Scientist: The target is the Ecp2 effector protein domain-containing protein from Zasmidium cellare ATCC 36951.

Target sequence: MQTFVTILSLLLLFSTTGFAHPAPNALASPDDVPLERRDNVRCYHGGYATTRAKLTKAIDDFCDKVHSDGGLRKNKAVEKSFSLGNSAETIISVKPKQCSAIDKDLQCKITLRQAVDECNTDSANFKQGGTVDTGCAKWRVDPNL

Starting binder: PPARPAPPYTAEERRRLRRYLELLRERRAQGLNPFANQTEEQRAGRALAAQFLARMKASPPFTNAVMNALSPDDREIFVMAIDSLSQ

Predicted starting complex, target first:
């Protein structure tokens, strides 16, 4: 008598609870959250967080420096650190892959902003960074203490 | 120093941090300087935030525990509180 109603209630609760819980498919493990929802973006979790404003300033300085140095070279990674205050810093890097040239101004700033703007999407003032894997390079923004 | 595991901080420390962050949000909403350091409650809250920062600097797993435990309402003001400690 109650068995069918109990099963339907549990299924509705699972469906509702899963839908009401954090992240789509709350029943999936954290490792099963698809990176495809953020294109080629992989977000950091649990690490140090800072503001979008501080990270975008660092991104612009990084990309401007890459430009002034003549752009990226194939197979030559670039990594720099930028102060965030309190002995905190953000690491910004790009590791070229198959491409021989990368447009530093248009692609560099836009791509690195994906690692900020497509992660921690519930706040502009709590950004943990991430990586972006394009066909030409792997890009990284990583605020640290 | 104690071992560097990623243990949760105590329930009491968590409660005190939440109260401090709520105080900061209320003062900000009132247009006041949220980081004024004039009362014992404000000084104690700032000292607690500094203790959290020091432990976070010493332990990436502790940093992860703190950041993962922040409610959505606490996230922005926590970052601002940490930034205020450099002043």
């Amino acid at each position: 008598m109650q068995t069918f109603v109990t099963i339907l209630s549990l299924l509705l609760l699972f469906s509702t609870t899963g839908f009401a819980h954090p992240a789509p498919n709350a029943l999936a493990s954290p490792d099963d959250v698809p990176l495809e929802r953020r294109d080629n973006v992989r977000c950091y979790h649990g690490g140090y967080a800072t503001t979008r404003a501080k990270l975008t300033k660092a991104i612009d300085d990084f990309c401007d420096k890459v430009h002034s140095d003549g752009g990226l070279r194939k197979n030559k990674a670039v990594e720099k650190s930028f102060s965030l205050g309190n002995s905190a810093e953000t690491i910004i890097s790009v590791k070229p892959k198959q491409c021989s040239a990368i447009d530093k101004d248009l692609q560099c700033k836009i791509t690195l902003r994906q690692a900020v703007d497509e992660c921690n999407t519930d706040s502009a003032n709590f950004k943990q960074g991430g990586t972006v894997d394009t066909g030409c390079a792997k890009w990284r923004v990583d605020p640290n203490l | 120093p104690p071992a560097r595991p990623a243990p949760p901080y105590t329930a009491e420390e968590r409660r005190r941090l939440r109260r401090y962050l709520e105080l900061l949000r209320e003062r900000r909403a009132q247009g006041l300087n949220p980081f004024a350091n004039q009362t014992e409650e404000q000084r104690a809250g700032r000292a607690l935030a500094a203790q959290f920062l020091a432990r976070m600097k010493a332990s990436p797993p502790f940093t992860n525990a703190v950041m993962n435990a922040l409610s959505p309402d606490d996230r922005e003001i926590f970052v601002m509180a940490i930034d205020s400690l450099s002043q």

Colleague: Every structure and outcome here reflects a computer's prediction, not a laboratory measurement.

Scientist: Does changing the binder's Leu53 to Tyr, in helix 2, tighten its hold on the target?

Colleague: Seemingly not; the predicted grip loosens. Leucine rests against target Asn86 and Leu145, whereas tyrosine hydrogen-bonds to target Asp117 in a different binding arrangement. The larger ring may not fit the original spot. The starting design remains the template, our best so far.

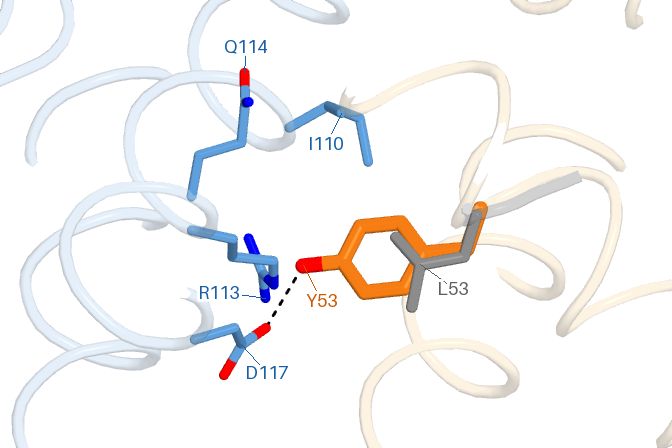
Leu53 to Tyr near target Arg113, Gln114 and Asp117, with the old side chain gray, the new one orange and the target blue. The close-ups each come from a single predicted structure, whose polar contacts are dashed; the description keeps to bonds found in a majority of the models.

Scientist: Suppose we try Leu85 to Val, in helix 4. Is that an upgrade?

Colleague: No, a large predicted downgrade. Leucine only grazes target Asn86, yet the variant has no reliable placement. The contacts don't explain it, though valine's branching near the backbone may weaken the helix.

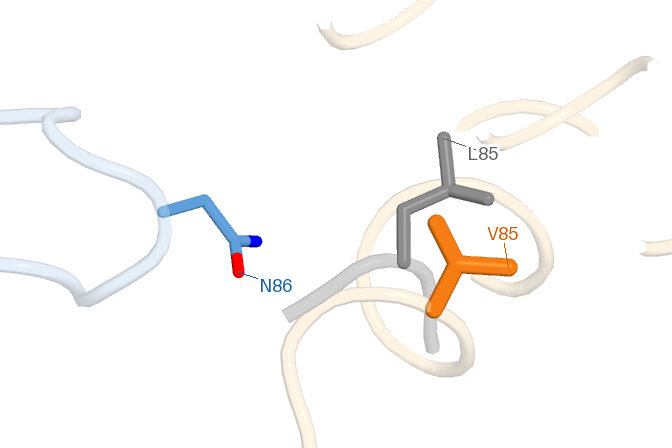
Leu85 to Val beside target Asn86.

Scientist: Would Arg75 to Leu, also in helix 4, be a gain or a loss?

Colleague: A heavy predicted loss. Arginine forms a salt bridge with target Asp122 and lies against target Phe126. Leucine has neither its charge nor its reach, and no dependable complex emerges.

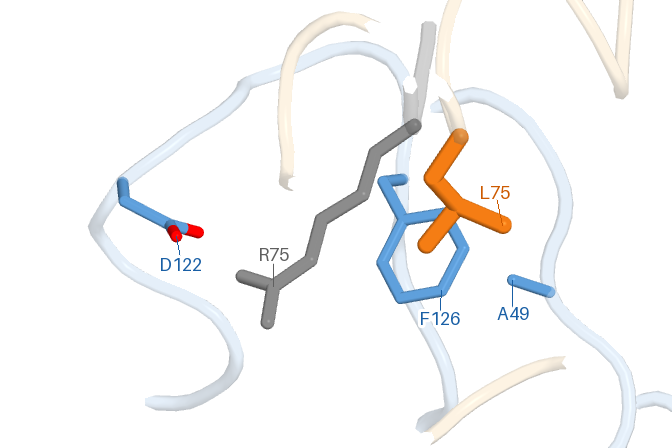
Arg75 to Leu overlaid near target Asp122 and Phe126.

Scientist: I'd welcome your opinion on whether Asn64 to Pro, in helix 3, pushes affinity up or down.

Colleague: Far down, by prediction. Asn64 hydrogen-bonds to the backbone of target loop residues Gly46 and Gly47, the first through its own backbone. Proline cannot donate hydrogen bonds and may distort the helix, which could explain why the docking becomes uncertain.

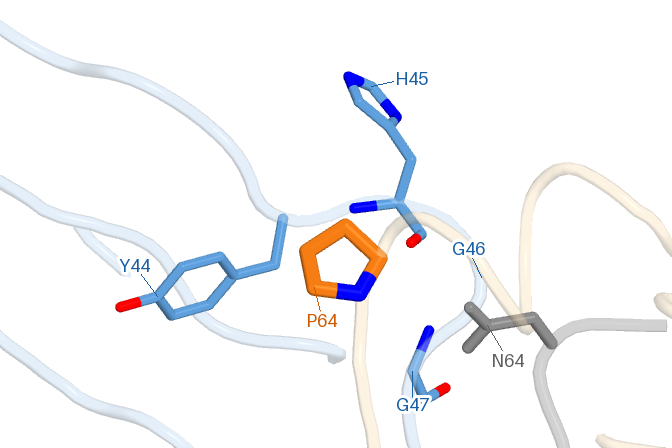
Asn64 to Pro overlaid near target Gly46 and Gly47.

Scientist: Do Asn64 to Leu and Met67 to Tyr together hurt binding?

Colleague: Yes, the predicted damage is severe. Met67, also in helix 3, nestles against target Gly46 through Ala49 and Phe126. Tyrosine brings bulk and a hydroxyl there, while leucine removes Asn64's polar amide. The variant finds no convincing position, and the blame can't be divided.

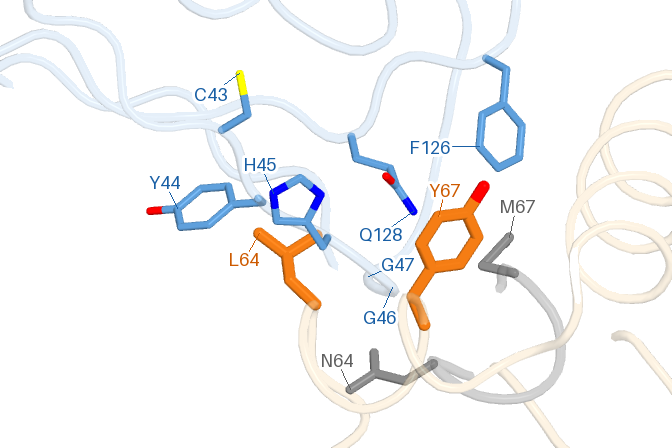
Asn64 to Leu and Met67 to Tyr overlaid near target Gly46, Gly47 and Phe126.

Scientist: I need a binder at least as good as the template. Does Arg75 to Met clear that bar?

Colleague: No, it is predicted to fall far short. Methionine is long and flexible but cannot pair with target Asp122, and the placement is again unreliable. A greasy chain alone seems insufficient.

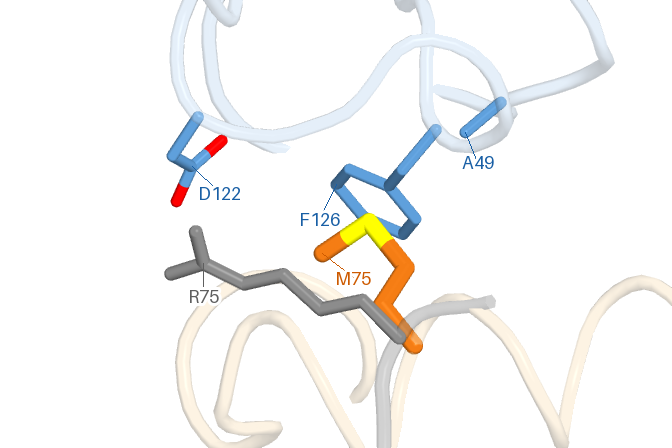
Arg75 to Met overlaid near target Asp122 and Phe126.

Scientist: Does the variant with Asn64 to Leu and Ser86 to Asp hold on more tightly?

Colleague: Seemingly not; its modelled grip loosens. Ser86, at the end of helix 4, only brushes target Asn86. Aspartate adds charge there, while leucine again removes the amide facing the target's glycines. With no trustworthy complex, neither substitution can be singled out.

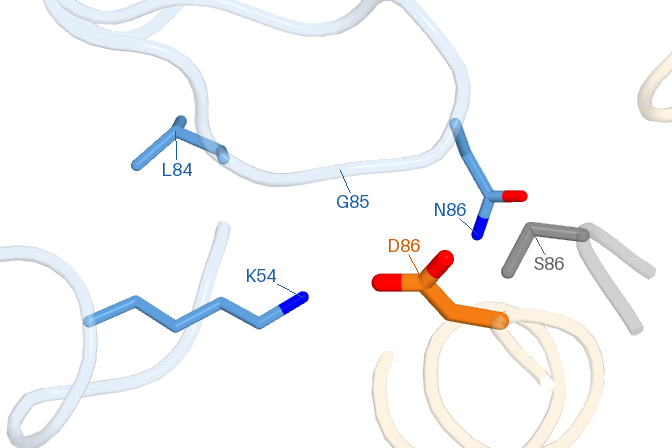
Ser86 to Asp near target Lys54, Gly85 and Asn86.

Scientist: Suppose we swap in Lys57 to Val, in helix 2. An upgrade?

Colleague: No, a steep predicted downgrade. Lysine hydrogen-bonds to the backbone of target Asn86 and leans on that residue and target Leu145. Valine is short and nonpolar, so it probably does neither job well, and the docking becomes doubtful.

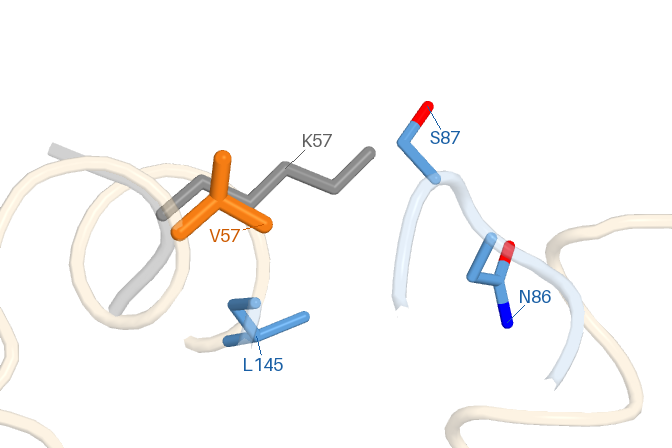
Lys57 to Val overlaid near target Asn86, Ser87 and Leu145.

Scientist: Are Arg75 to Phe and Ile82 to Leu jointly a gain or a loss?

Colleague: A large predicted loss, with no clear binding position. Phenylalanine cannot keep the salt bridge to target Asp122. Ile82, in helix 4, bonds to target Asn86 through its backbone, which leucine could also do. Earlier rounds make losing arginine the likelier cause, but it isn't isolated here.

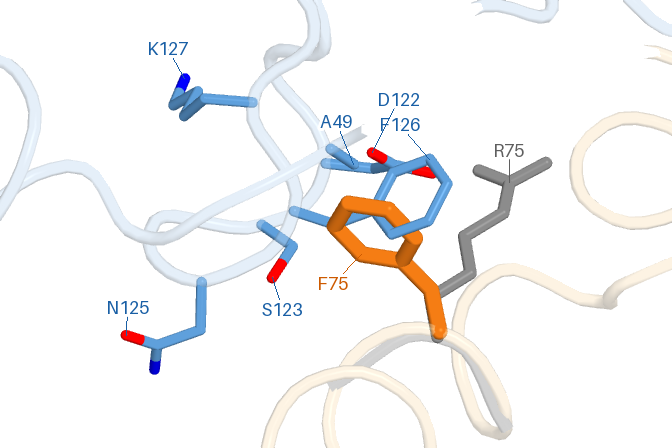
Arg75 to Phe overlaid near target Asp122 and Phe126.

Scientist: Does Lys57 to Met move affinity up or down?

Colleague: Sharply down, in the prediction, and the placement is uncertain. Methionine keeps much of lysine's length but cannot donate to the backbone of target Asn86. Together with valine, this suggests the position needs a hydrogen-bond donor.

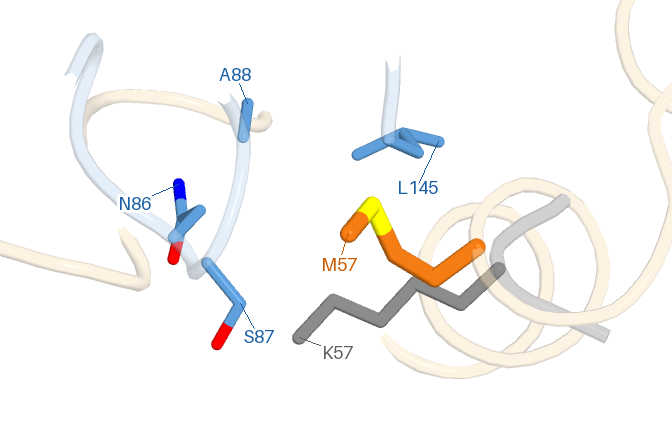
Lys57 to Met overlaid near target Asn86, Ser87 and Leu145.

Scientist: Does Glu76 to Asp, in helix 4, hurt binding?

Colleague: No, it is predicted to help. Glutamate touches and hydrogen-bonds to target Asn125. Aspartate still touches it, but bonds to its backbone and to target Ser123. The binder shifts, and its Ser86 backbone gains a bond to target Asn86. The shorter acid may settle well against this polar loop. This becomes the template.

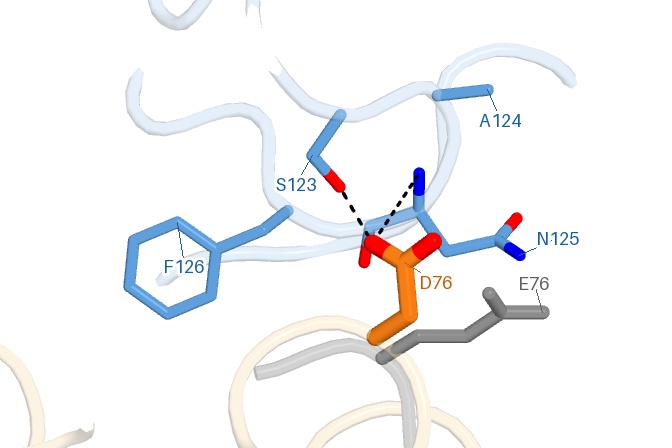
Glu76 to Asp beside target Ser123 through Phe126.

Scientist: Does combining Lys57 to His with Thr63 to Val at least match that template?

Colleague: Yes, and it is predicted to surpass it. Histidine preserves the bond to target Asn86's backbone and the contact with target Leu145, adding target Ser87. In helix 3, threonine touches target Tyr48, while the similarly shaped but nonpolar valine also reaches target Gly47. The binder moves, and its Met56 loses Tyr48. Either substitution could be responsible, and both carry forward.

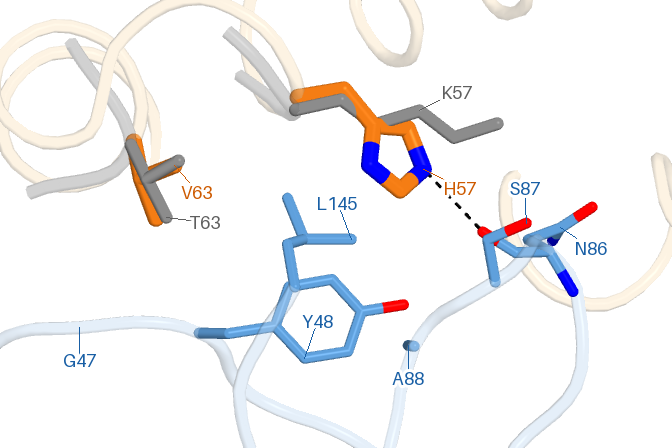
Lys57 to His and Thr63 to Val near target Gly47, Tyr48, Asn86, Ser87 and Leu145.

Scientist: Does Met80 to Leu, in helix 4, strengthen the hold?

Colleague: Seemingly yes; the predicted grip tightens. Methionine makes no consistent contact, whereas leucine sits against target Asn125, and binder Asp76 gains another hydrogen bond to that residue. The less flexible side chain may steady this edge. Leu80 joins the template.

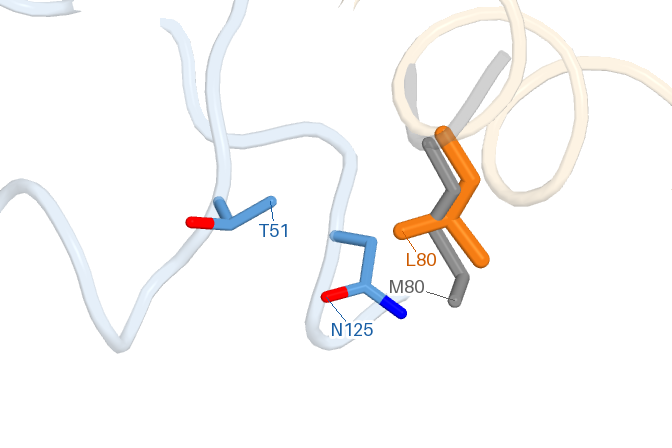
Met80 to Leu near target Thr51 and Asn125.

Scientist: Suppose we repeat Arg75 to Leu on this template. Is it an upgrade?

Colleague: No, a major predicted downgrade, without a credible docking. Arginine here rests on target Phe126 with no steady salt bridge, so that bridge cannot be the whole explanation. Its reach and overall charge may both matter.

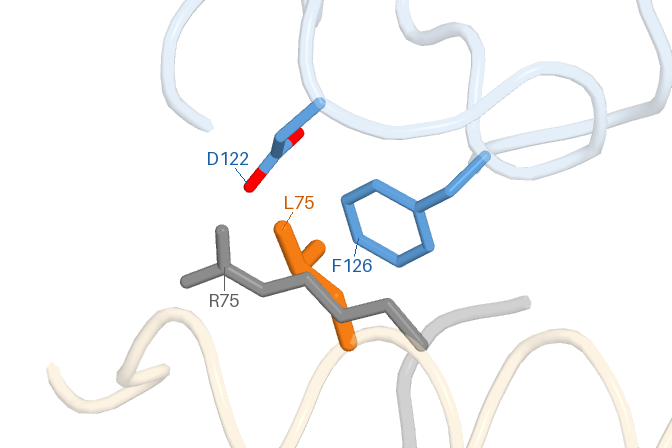
Arg75 to Leu overlaid near target Asp122 and Phe126.

Scientist: Would Asp83 to His, in helix 4, be a gain or a loss?

Colleague: A big predicted loss. Aspartate lies against Lys54, on a target helix, and forms a salt bridge with it. Histidine is bulkier and lacks the negative charge, which probably explains why the complex becomes uncertain.

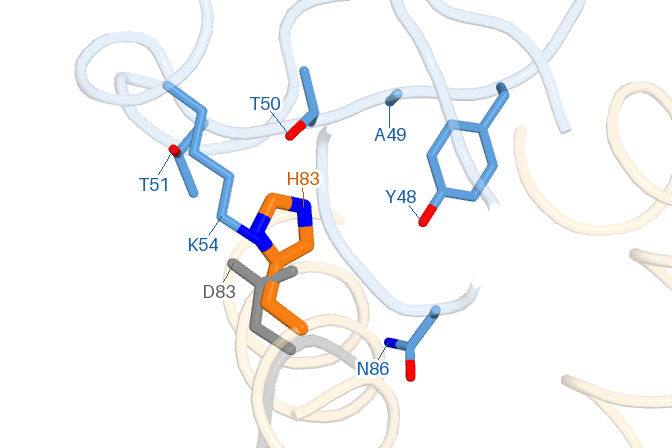
Asp83 to His overlaid near target Thr50, Lys54 and Asn86.

Scientist: What about reverting Asp76 to Glu: affinity up or down?

Colleague: Neither direction, by prediction. Glutamate keeps the hydrogen bonds to target Ser123 and Asn125, missing only the one to Asn125's backbone. Aspartate's earlier advantage thus seems to depend on its surroundings. The template keeps Asp76.

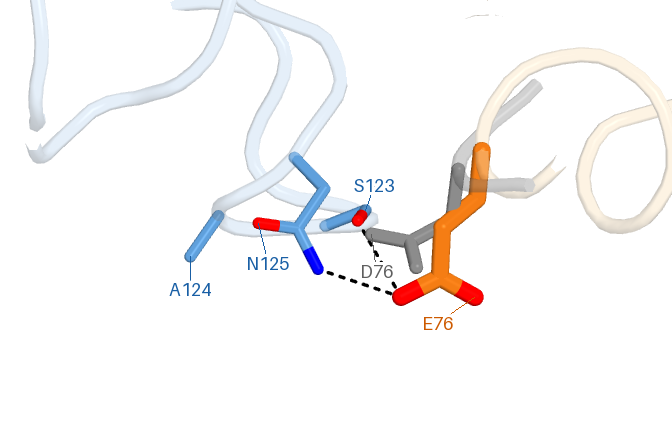
Asp76 to Glu beside target Ser123, Ala124 and Asn125.

Scientist: Does Val79 to Leu, in helix 4, hurt binding?

Colleague: Yes, badly, according to the prediction. Valine tucks among target Ala49, Thr50, Asn125 and Phe126. With leucine there is no reliable fit, suggesting this hollow has little room for a longer side chain.

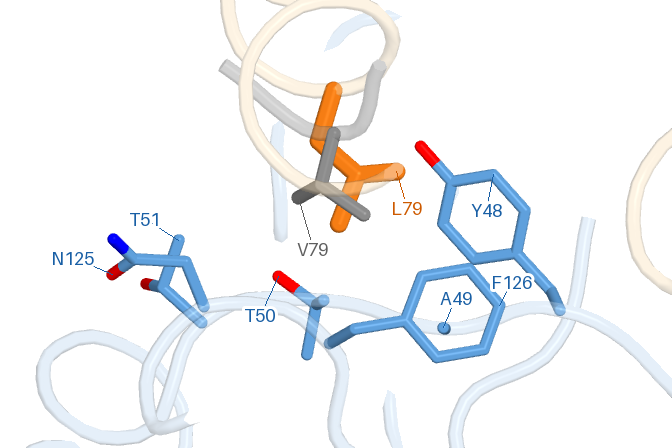
Val79 to Leu overlaid near target Ala49, Thr50, Asn125 and Phe126.

Scientist: Does Met67 to Phe clear the bar set by the template?

Colleague: Yes, it is predicted to exceed it. Both residues contact target Tyr48, Ala49 and Phe126, but a rigid ring may fill this aromatic patch better. Binder Met56 regains target Tyr48 as binder Val63 loses it. Since tyrosine here came paired with Asn64 to Leu, we can't say its hydroxyl is the difference. Phe67 enters the template.

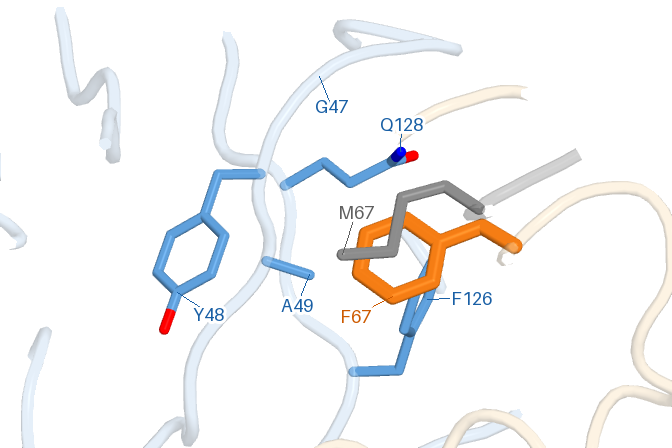
Met67 to Phe near target Tyr48, Ala49 and Phe126.

Scientist: Does the Val79 to Pro variant hold on more tightly?

Colleague: Seemingly not; its predicted grip is far looser. Proline keeps none of valine's contacts, and the binder shifts. Its Met56 loses target Tyr48, its Asp76 loses the backbone bond to target Asn125, and its Asp83 no longer presses against target Lys54. Proline probably disrupts helix 4, so the template stays.

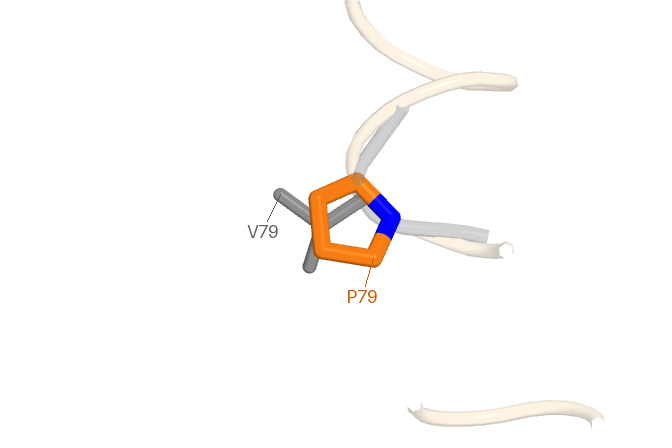
Val79 to Pro, with the old binder laid onto the variant's position.

Scientist: Which design comes out best overall?

Colleague: The one carrying Lys57 to His, Thr63 to Val, Met67 to Phe, Glu76 to Asp and Met80 to Leu. It is predicted to bind far better than the start, with a confidently modelled interface.

Final binder: PPARPAPPYTAEERRRLRRYLELLRERRAQGLNPFANQTEEQRAGRALAAQFLARMHASPPFVNAVFNALSPDDRDIFVLAIDSLSQ

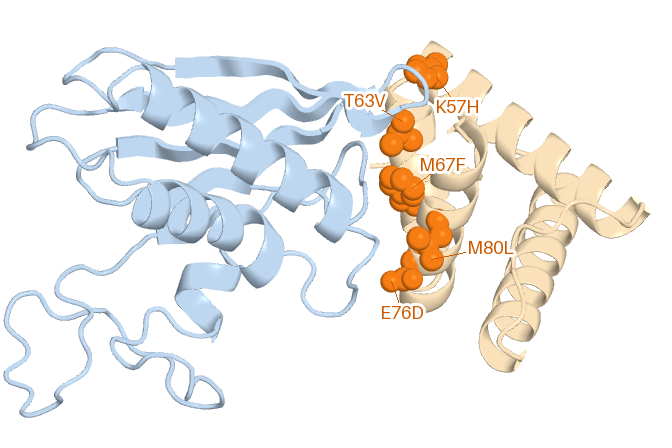
The final complex, with the target pale blue, the binder pale orange and the changed side chains as orange spheres.

Scientist: So what does this target want from a binder?

Colleague: The predictions favor nonpolar packing around target Tyr48, Ala49 and Phe126, with Phe at binder position 67, compact Val at 79 and Met56 alongside. Binder Leu53 and Leu80 cover target Asn86 and Asn125, respectively.

Around that, they favor polar partners on the binder: a donor such as His at 57 for target Asn86's backbone, Asn64 for target Gly47's backbone, an acid at 76 for target Ser123 and Asn125, and Asp83 for target Lys54. Arg75, against target Phe126, is worth keeping too.

They disfavor nonpolar replacements at binder positions 57 and 75, extra bulk at 53 or 79, histidine in place of the acid at 83, and proline at 64 or 79. Even Leu85, which scarcely meets the target, seems not to tolerate valine.